A phenylalanine in a loop of the target, an N-acetyltransferase domain-containing protein, lay at the centre of this binding site, with hydrophobic side chains on one side and a glycine-rich stretch on the other. The binder was a 120-residue nanobody. All structures and binding outcomes described here came from computation, not measurement.

Target sequence: MTLRLAEVTAADFDAAIDLKVHPAQEHLVAPVVKSLAEAFVYPGIAWPRLIFDGDRLVGFLMAFLDIDFAGDGTGTDIRSGLWRLNIAAGEQGRGYGRFAVEAVAAEIRRRGGNRLTATWHSGEDGPERFYLRLGFRLTGEMSGDQVVGELALD

Starting nanobody: QVQLQESGGGLVQAGGSLRLSCAASGSTSGIFSMGWYRQAPGKQRELVAHSNIFGKTKYADSVKGRFTISRDNAKNTVYLQMNSLKPEDTAVYYCNAYIIYSPSTSENYWGQGTQVTVSS

Folding the sequences together gives this model.
């Protein structure tokens, strides 16, 4: 198992946009093509990466890194976090989601950060169990209709 | 370049309601957050409410439970519903857009302001 992140390139583009999550999860995360369009219109914010196991494309993530999350220019609430996580149908339960979170955490640490933010729908068919098992804790904040969770790093 | 146009201000009696609107136009790519600040005579401009692209909102303590911010992304418009208005809410209300161009480059844009006057 040789897990790695890669930038999206012309060589990988068609495979990336064809990556499908399990049908039951389609309402929980945007398709890769939408996330890449978001990366195009939010270039200072979005950090998209493919997830490979050797040569096999198994997933996609999009993070945001060192963003003024309050959005007021004061720098008082700088956050990094996980914006999108798409694991290919049939590849789930193999530790790829954990790898994705750990890879984003490693990049945050490399930049001197100490926390990883994520948001999710708290419903019973959502991803809450996944995040809680990885050590995320709810902050009590809301982001639209989603709860905000945080993973302490170190 | 981004232009912000506020509307909806005016004179209202205490306990009343107003809805402010702000439309963004021009080069609106990269708008991370939009929101409202206010400035009363002799005071510093203060945050009233923000909403970022993730839907995270922030309110000043003085308006929590009375004011609600919302966005219409298709129209690049942000709204402020102001209920249970008090004379202390009297101020010029400014629309703000915060744009992130790159990890190291960002900018705030401001509207011209709209007067809200709450009479007792």
């Amino acid at each position: 198992m040789t897990l790695r992140l890669a930038e999206v390139t012309a060589a990988d583009f068609d495979a990336a946009i064809d990556l499908k999550v399990h049908p039951a999860q389609e309402h929980l995360v945007a398709p890769v093509v939408k996330s890449l369009a978001e990366a195009f219109v939010y270039p200072g914010i979005a950090w998209p990466r493919l997830i490979f196991d050797g040569d096999r494309l198994v997933g996609f993530l999009m993070a945001f890194l060192d963003i003024d999350f309050a959005g007021d220019g004061t720098g008082t609430d700088i956050r990094s976090g996980l914006w999108r996580l798409n694991i290919a149908a049939g590849e789930q339960g193999r530790g790829y989601g954990r790898f994705a979170v750990e890879a984003v955490a490693a990049e945050i640490r490399r930049r001197g950060g100490n926390r990883l933010t994520a948001t999710w729908h708290s419903g019973e068919d959502g991803p809450e169990r996944f995040y809680l098992r990885l050590g995320f804790r709810l902050t009590g904040e809301m982001s639209g209709d989603q709860v905000v969770g945080e993973l302490a790093l170190d | 370049q981004v232009q912000l146009q506020e509307s909806g201000g005016g004179l209202v009696q205490a306990g009343g309601s107003l809805r402010l609107s702000c439309a963004a136009s021009g080069s609106t790519s990269g708008i991370f957050s939009m929101g409202w600040y206010r400035q009363a005579p002799g005071k510093q401009r203060e945050l009233v409410a923000h909403s970022n692209i993730f839907g995270k909102t922030k309110y000043a303590d003085s308006v929590k439970g009375r004011f609600t911010i919302s966005r219409d992304n298709a129209k690049n418009t942000v709204y402020l519903q102001m209920n249970s208005l008090k004379p202390e809410d009297t101020a010029v209300y400014y629309c703000n857009a915060y744009i992130i161009y790159s990890p190291s480059t960002s900018e705030n844009y401001w509207g011209q302001g709209t007067q809200v006057t709450v009479s007792s």

Residues were numbered sequentially along each chain, not by an antibody scheme. The central phenylalanine, target F69, was flanked by the nanobody's F32 in CDR1 and F54 in CDR2, while Y98 and I100 of CDR3 covered neighbouring loops. Each trial made substitutions in the parent, the best nanobody up to that point.

In trial 1, F32M, S33D and Y101I were predicted to impair binding severely. F32 had rested against target I45, I67, F69 and G71, S33 had hydrogen-bonded to the G71 backbone, and Y101 had been peripheral. The variant could not be placed reliably, though losing a flat ring or putting a carboxylate near backbone carbonyls may have hurt.

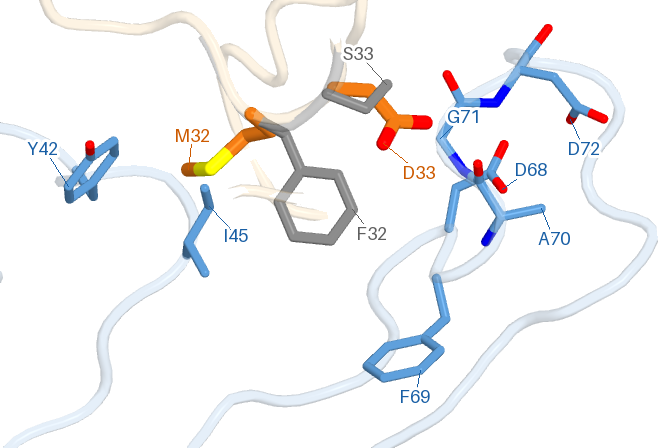
F32M and S33D overlaid on the parent's pose near target I45, F69 and G71, with old side chains gray, new ones orange and target residues blue. The close-ups each come from a single predicted structure, whose polar contacts are dashed; the discussion ignores those that don't recur across predictions.

Trial 2 combined H50S, F54L and Y98Q, and computed binding fell steeply. These removed the rings that had met target A70 and D72 (H50), F64, F69 and W83 (F54), and D68, G71 and G73 (Y98). No dependable pose emerged, perhaps because smaller side chains covered too little surface.

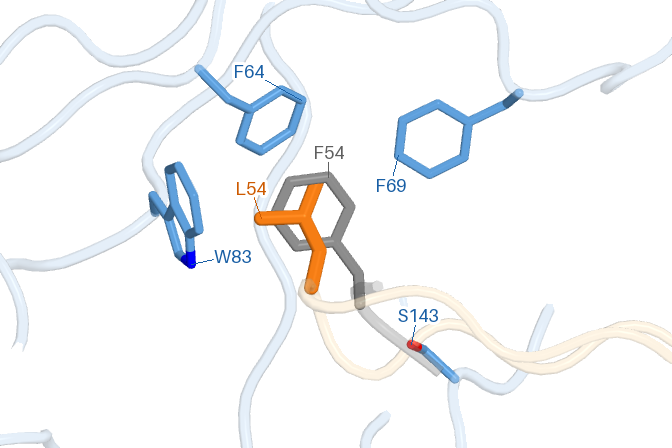
F54L beside target F64, F69 and W83.

With F32Y, P103A and N108G in trial 3, computed binding went up. Y32 kept the phenylalanine's contacts and added a hydrogen bond to the target F69 backbone. A103 reached target D66, whereas proline had only grazed G44, and G108 made no lasting contact. The nanobody's I31 also gained a backbone hydrogen bond to target Y42. Credit could not be divided, and all three substitutions entered the new parent.

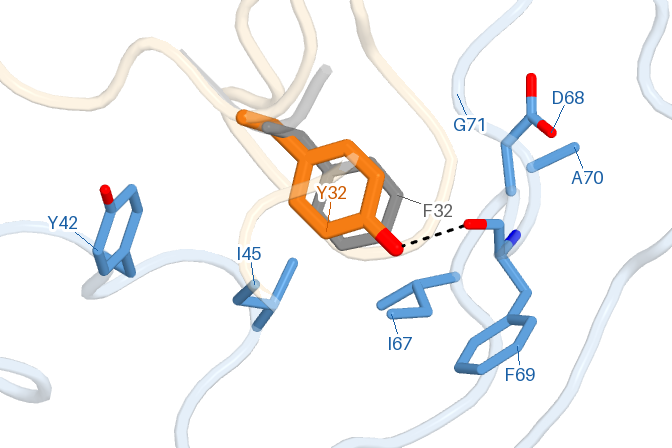
F32Y among target I45, I67, F69 and G71.

F54I and S102N, in trial 4, were predicted to impair binding greatly and left the pose uncertain. S102 had only skimmed target G44, but F54 had nestled among target F64, I67, F69 and W83. A branched aliphatic side chain was plausibly a poor match for those rings.

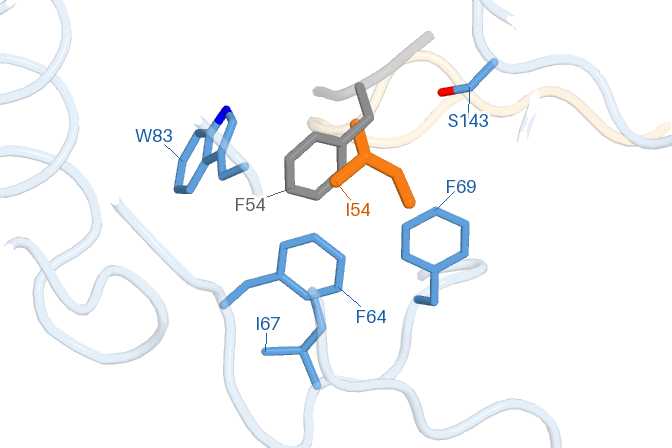
F54I overlaid on the parent's pose near target F64, F69 and W83.

Trial 5 introduced I53M, G55E and Y101F, and computed binding dropped sharply. The nanobody adopted another pose. Residue 53 moved from target Y42 and W83 to I67 and D68, residue 55 lost its backbone hydrogen bond to target G144, and the formerly peripheral residue 101 met target F64, I67 and T119. The new contacts apparently did not make up for the old arrangement.

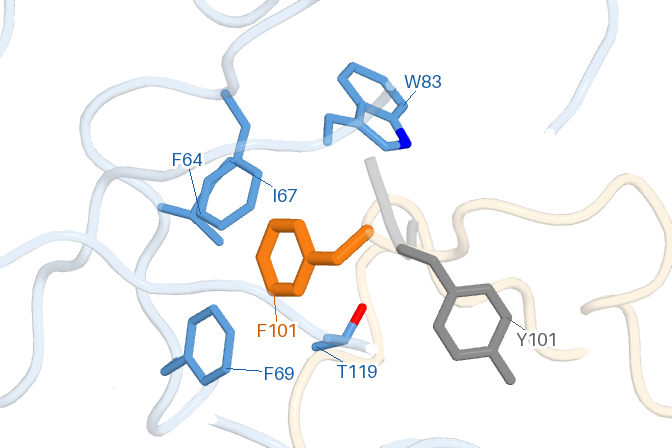
Y101F near target F64, I67 and T119, with the parent overlaid on the new pose.

In trial 6, G30W and S33T sent computed binding far down, with no trustworthy pose. G30 had lain lightly against target V41 and Y42, where tryptophan may not have fitted. Threonine kept a hydroxyl, but its methyl could have disturbed the hydrogen bond from S33 to target G71.

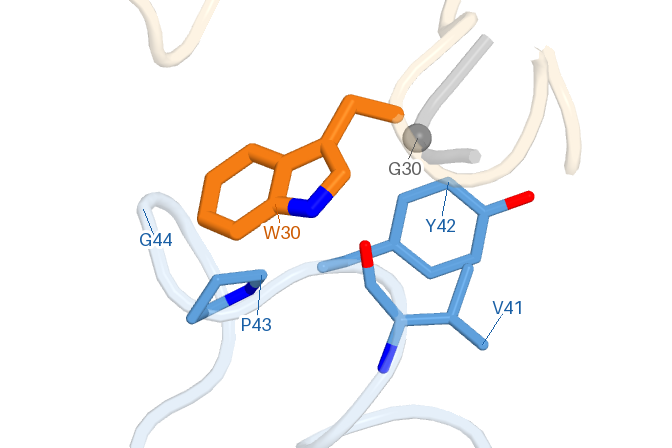
G30W overlaid on the parent's pose beside target V41 and Y42.

S102M and A103M were predicted to impair binding heavily in trial 7. The small CDR3 residues they replaced had brushed target G44 and rested on D66, respectively. Long, nonpolar side chains may have suited this edge poorly, but without a credible pose the cause remained open.

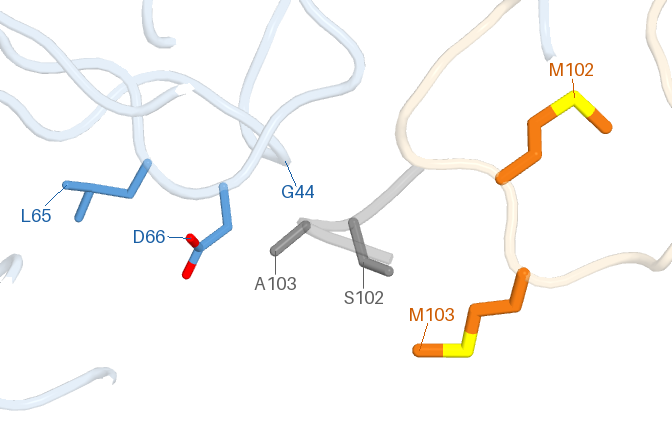
S102M and A103M overlaid on the parent's pose near target G44 and D66.

Trial 8 paired Y32F with K56D and was predicted to improve binding. F32 still met target I45, I67 and F69 but lacked the hydroxyl's hydrogen bond. K56 had stretched along target F69, E141 and S143, whereas the shorter D56 hydrogen-bonded to S143 and may have been more comfortable there. The nanobody's I100 gained contact with target G44 and I67, while I31 and S33 lost their hydrogen bonds. Both substitutions were carried forward.

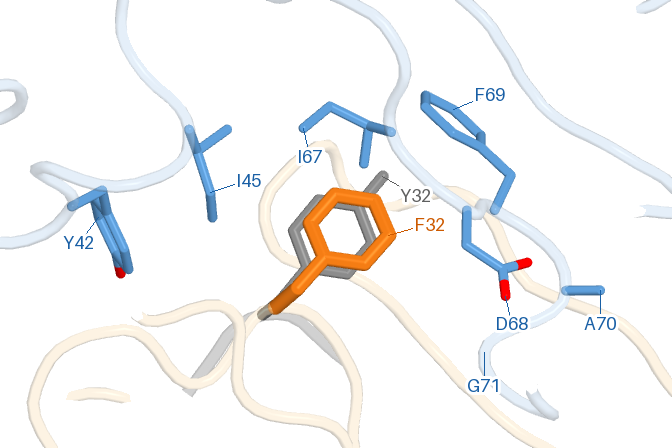
Y32F beside target I45, I67 and F69.

Computed binding plunged in trial 9, with F32M and F54G. Both rings flanking target F69 were gone, including the one that had met F64 and W83, and no convincing pose remained. This suggested that the pair anchored the interface, without showing which mattered more.

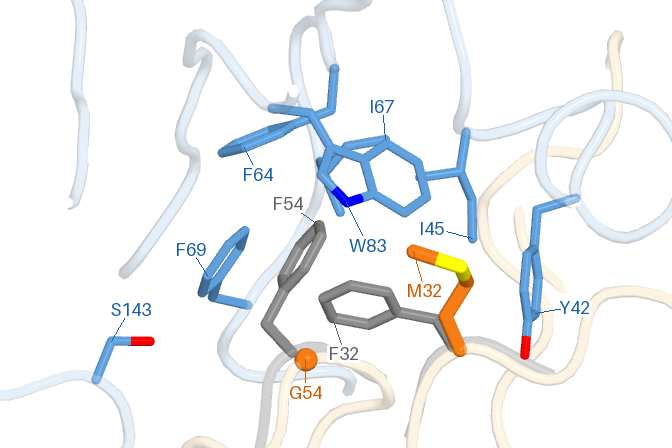
F32M and F54G overlaid on the parent's pose around target I45, F64, F69 and W83.

Y98R and S102G, in trial 10, were predicted to impair binding. Tyrosine had lain across target D68 and G71, but arginine reached only G73 and formed no salt bridge with the nearby aspartates. G102 stayed marginal, and I100 lost contact with target G44. A flat ring seemed to suit this loop better than a flexible cation.

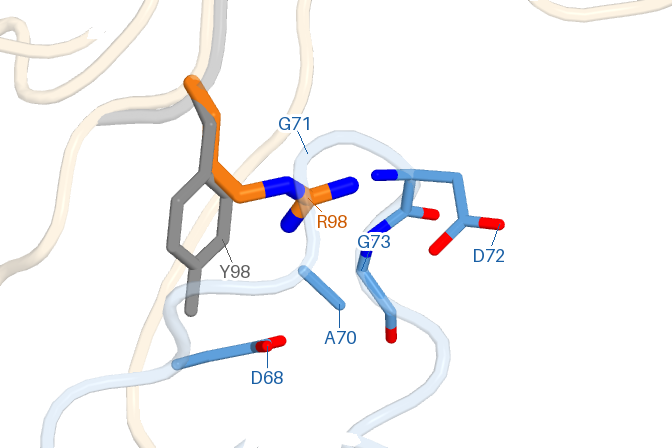
Y98R near target D68, G71 and G73.

Trial 11 tested H50F and F54W, and computed binding went down. F50 still touched target A70, and W54 kept the contacts with target F64, F69 and W83 while adding I45. The contacts did not explain the decline, although the larger indole may have fitted less well.

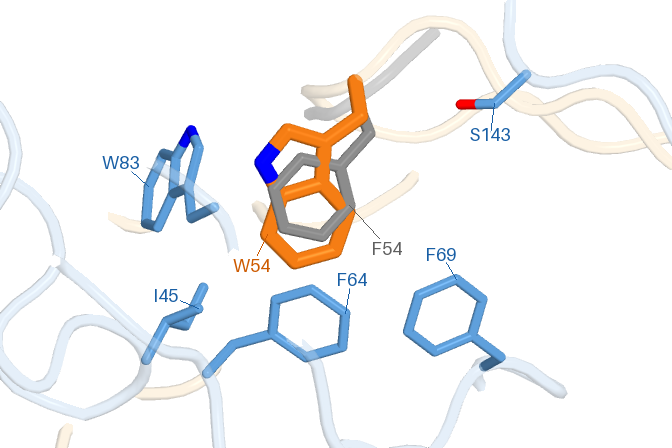
F54W among target I45, F64, F69 and W83.

For G55F and D56R in trial 12, the prediction was greatly impaired binding. F55 made a backbone hydrogen bond to target G144. R56 traded the hydrogen bond to target S143 for contact with F69 and salt bridges to D77 and E141, but approached the positive R79. Meanwhile I100 lost target G44 and I67. Repulsion, lost packing or the replacement of a flexible glycine could have outweighed the salt bridges.

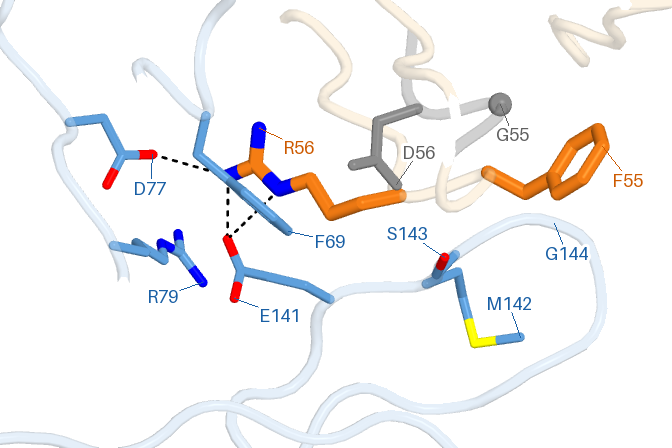
G55F and D56R near target D77, R79, E141 and G144.

In trial 13, S102T and G108N raised computed binding. Threonine, like serine, only grazed target G44. The restored N108 hydrogen-bonded to the target G71 backbone, where glycine had offered no steady contact. That bond was a plausible, though untested, source of the gain, and the variant became the parent.

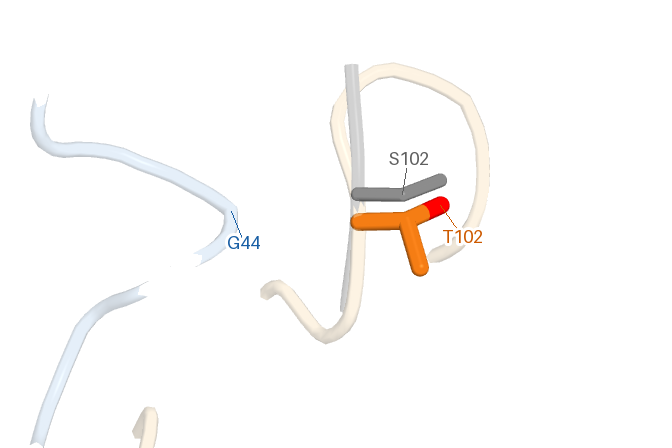
S102T beside target G44.

Trial 14 brought F54I, G55A and Y101F together, and computed binding went down markedly. I54 still touched target F64, F69 and W83, and F101 remained peripheral. The backbones of nanobody residues 55 and 56 now hydrogen-bonded to target S143, in place of the bonds from F54 and the D56 side chain. As in trial 4, isoleucine may have been unable to stand in for a ring.

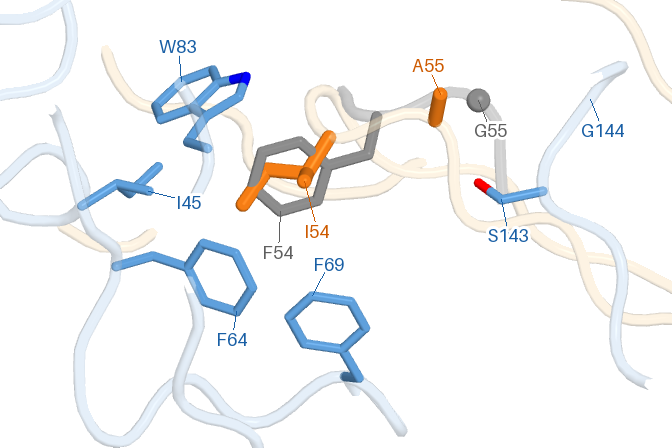
F54I and G55A near target F64, F69, W83 and S143.

S29F and F32Y, in trial 15, were predicted to impair binding severely. F29 pressed against target V41 and P43, where serine had hardly reached, but Y32 kept only target I67, losing I45 and F69. Contacts from H50, I100 and N108 were also lost. Since tyrosine had been accommodated in trial 3, the bulky F29 or the altered background may have shifted CDR1.

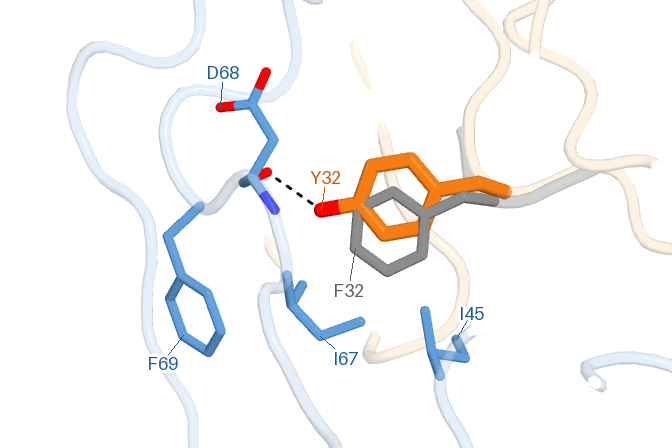
F32Y near target I45, I67 and F69.

The best design overall came from trial 13. It differed from the start by K56D, S102T and P103A, and had a confidently modelled interface and far better predicted binding.

Final nanobody: QVQLQESGGGLVQAGGSLRLSCAASGSTSGIFSMGWYRQAPGKQRELVAHSNIFGDTKYADSVKGRFTISRDNAKNTVYLQMNSLKPEDTAVYYCNAYIIYTASTSENYWGQGTQVTVSS

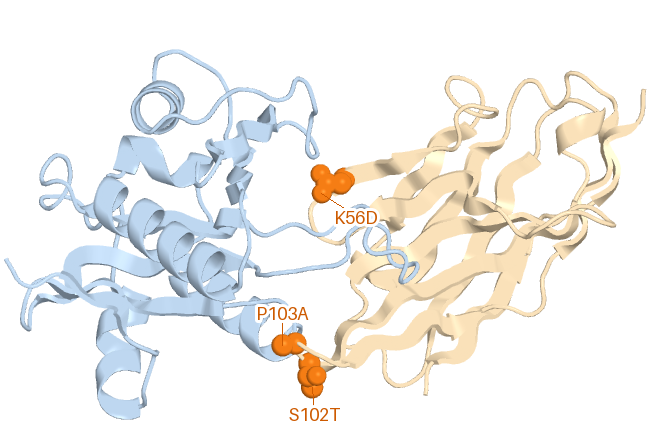
The final complex, with the target pale blue, the nanobody pale orange and side chains differing from the start as orange spheres.

For this target, the predictions favored rings on both sides of its F69: phenylalanine, or in some settings tyrosine, at nanobody position 32 against target I45 and I67, and phenylalanine at 54 against target F64 and W83. Around them, the best design kept hydrophobic I53 on target Y42 and W83, I100 on target I45 and I67, and the rings of H50 and Y98 along the target loop from D68 to G71. Short polar side chains suited the rim, with D56 bonding to target S143 and N108 to target G71.

The predictions disfavored variants with nonaromatic residues at nanobody positions 32, 54 or 98, tryptophan at 54, arginine at 56, replacements for G30 or G55, or bulk at 29, 102 and 103. Because substitutions were always tested in groups, these preferences remained inferences, but added contacts and salt bridges alone did not ensure better computed binding.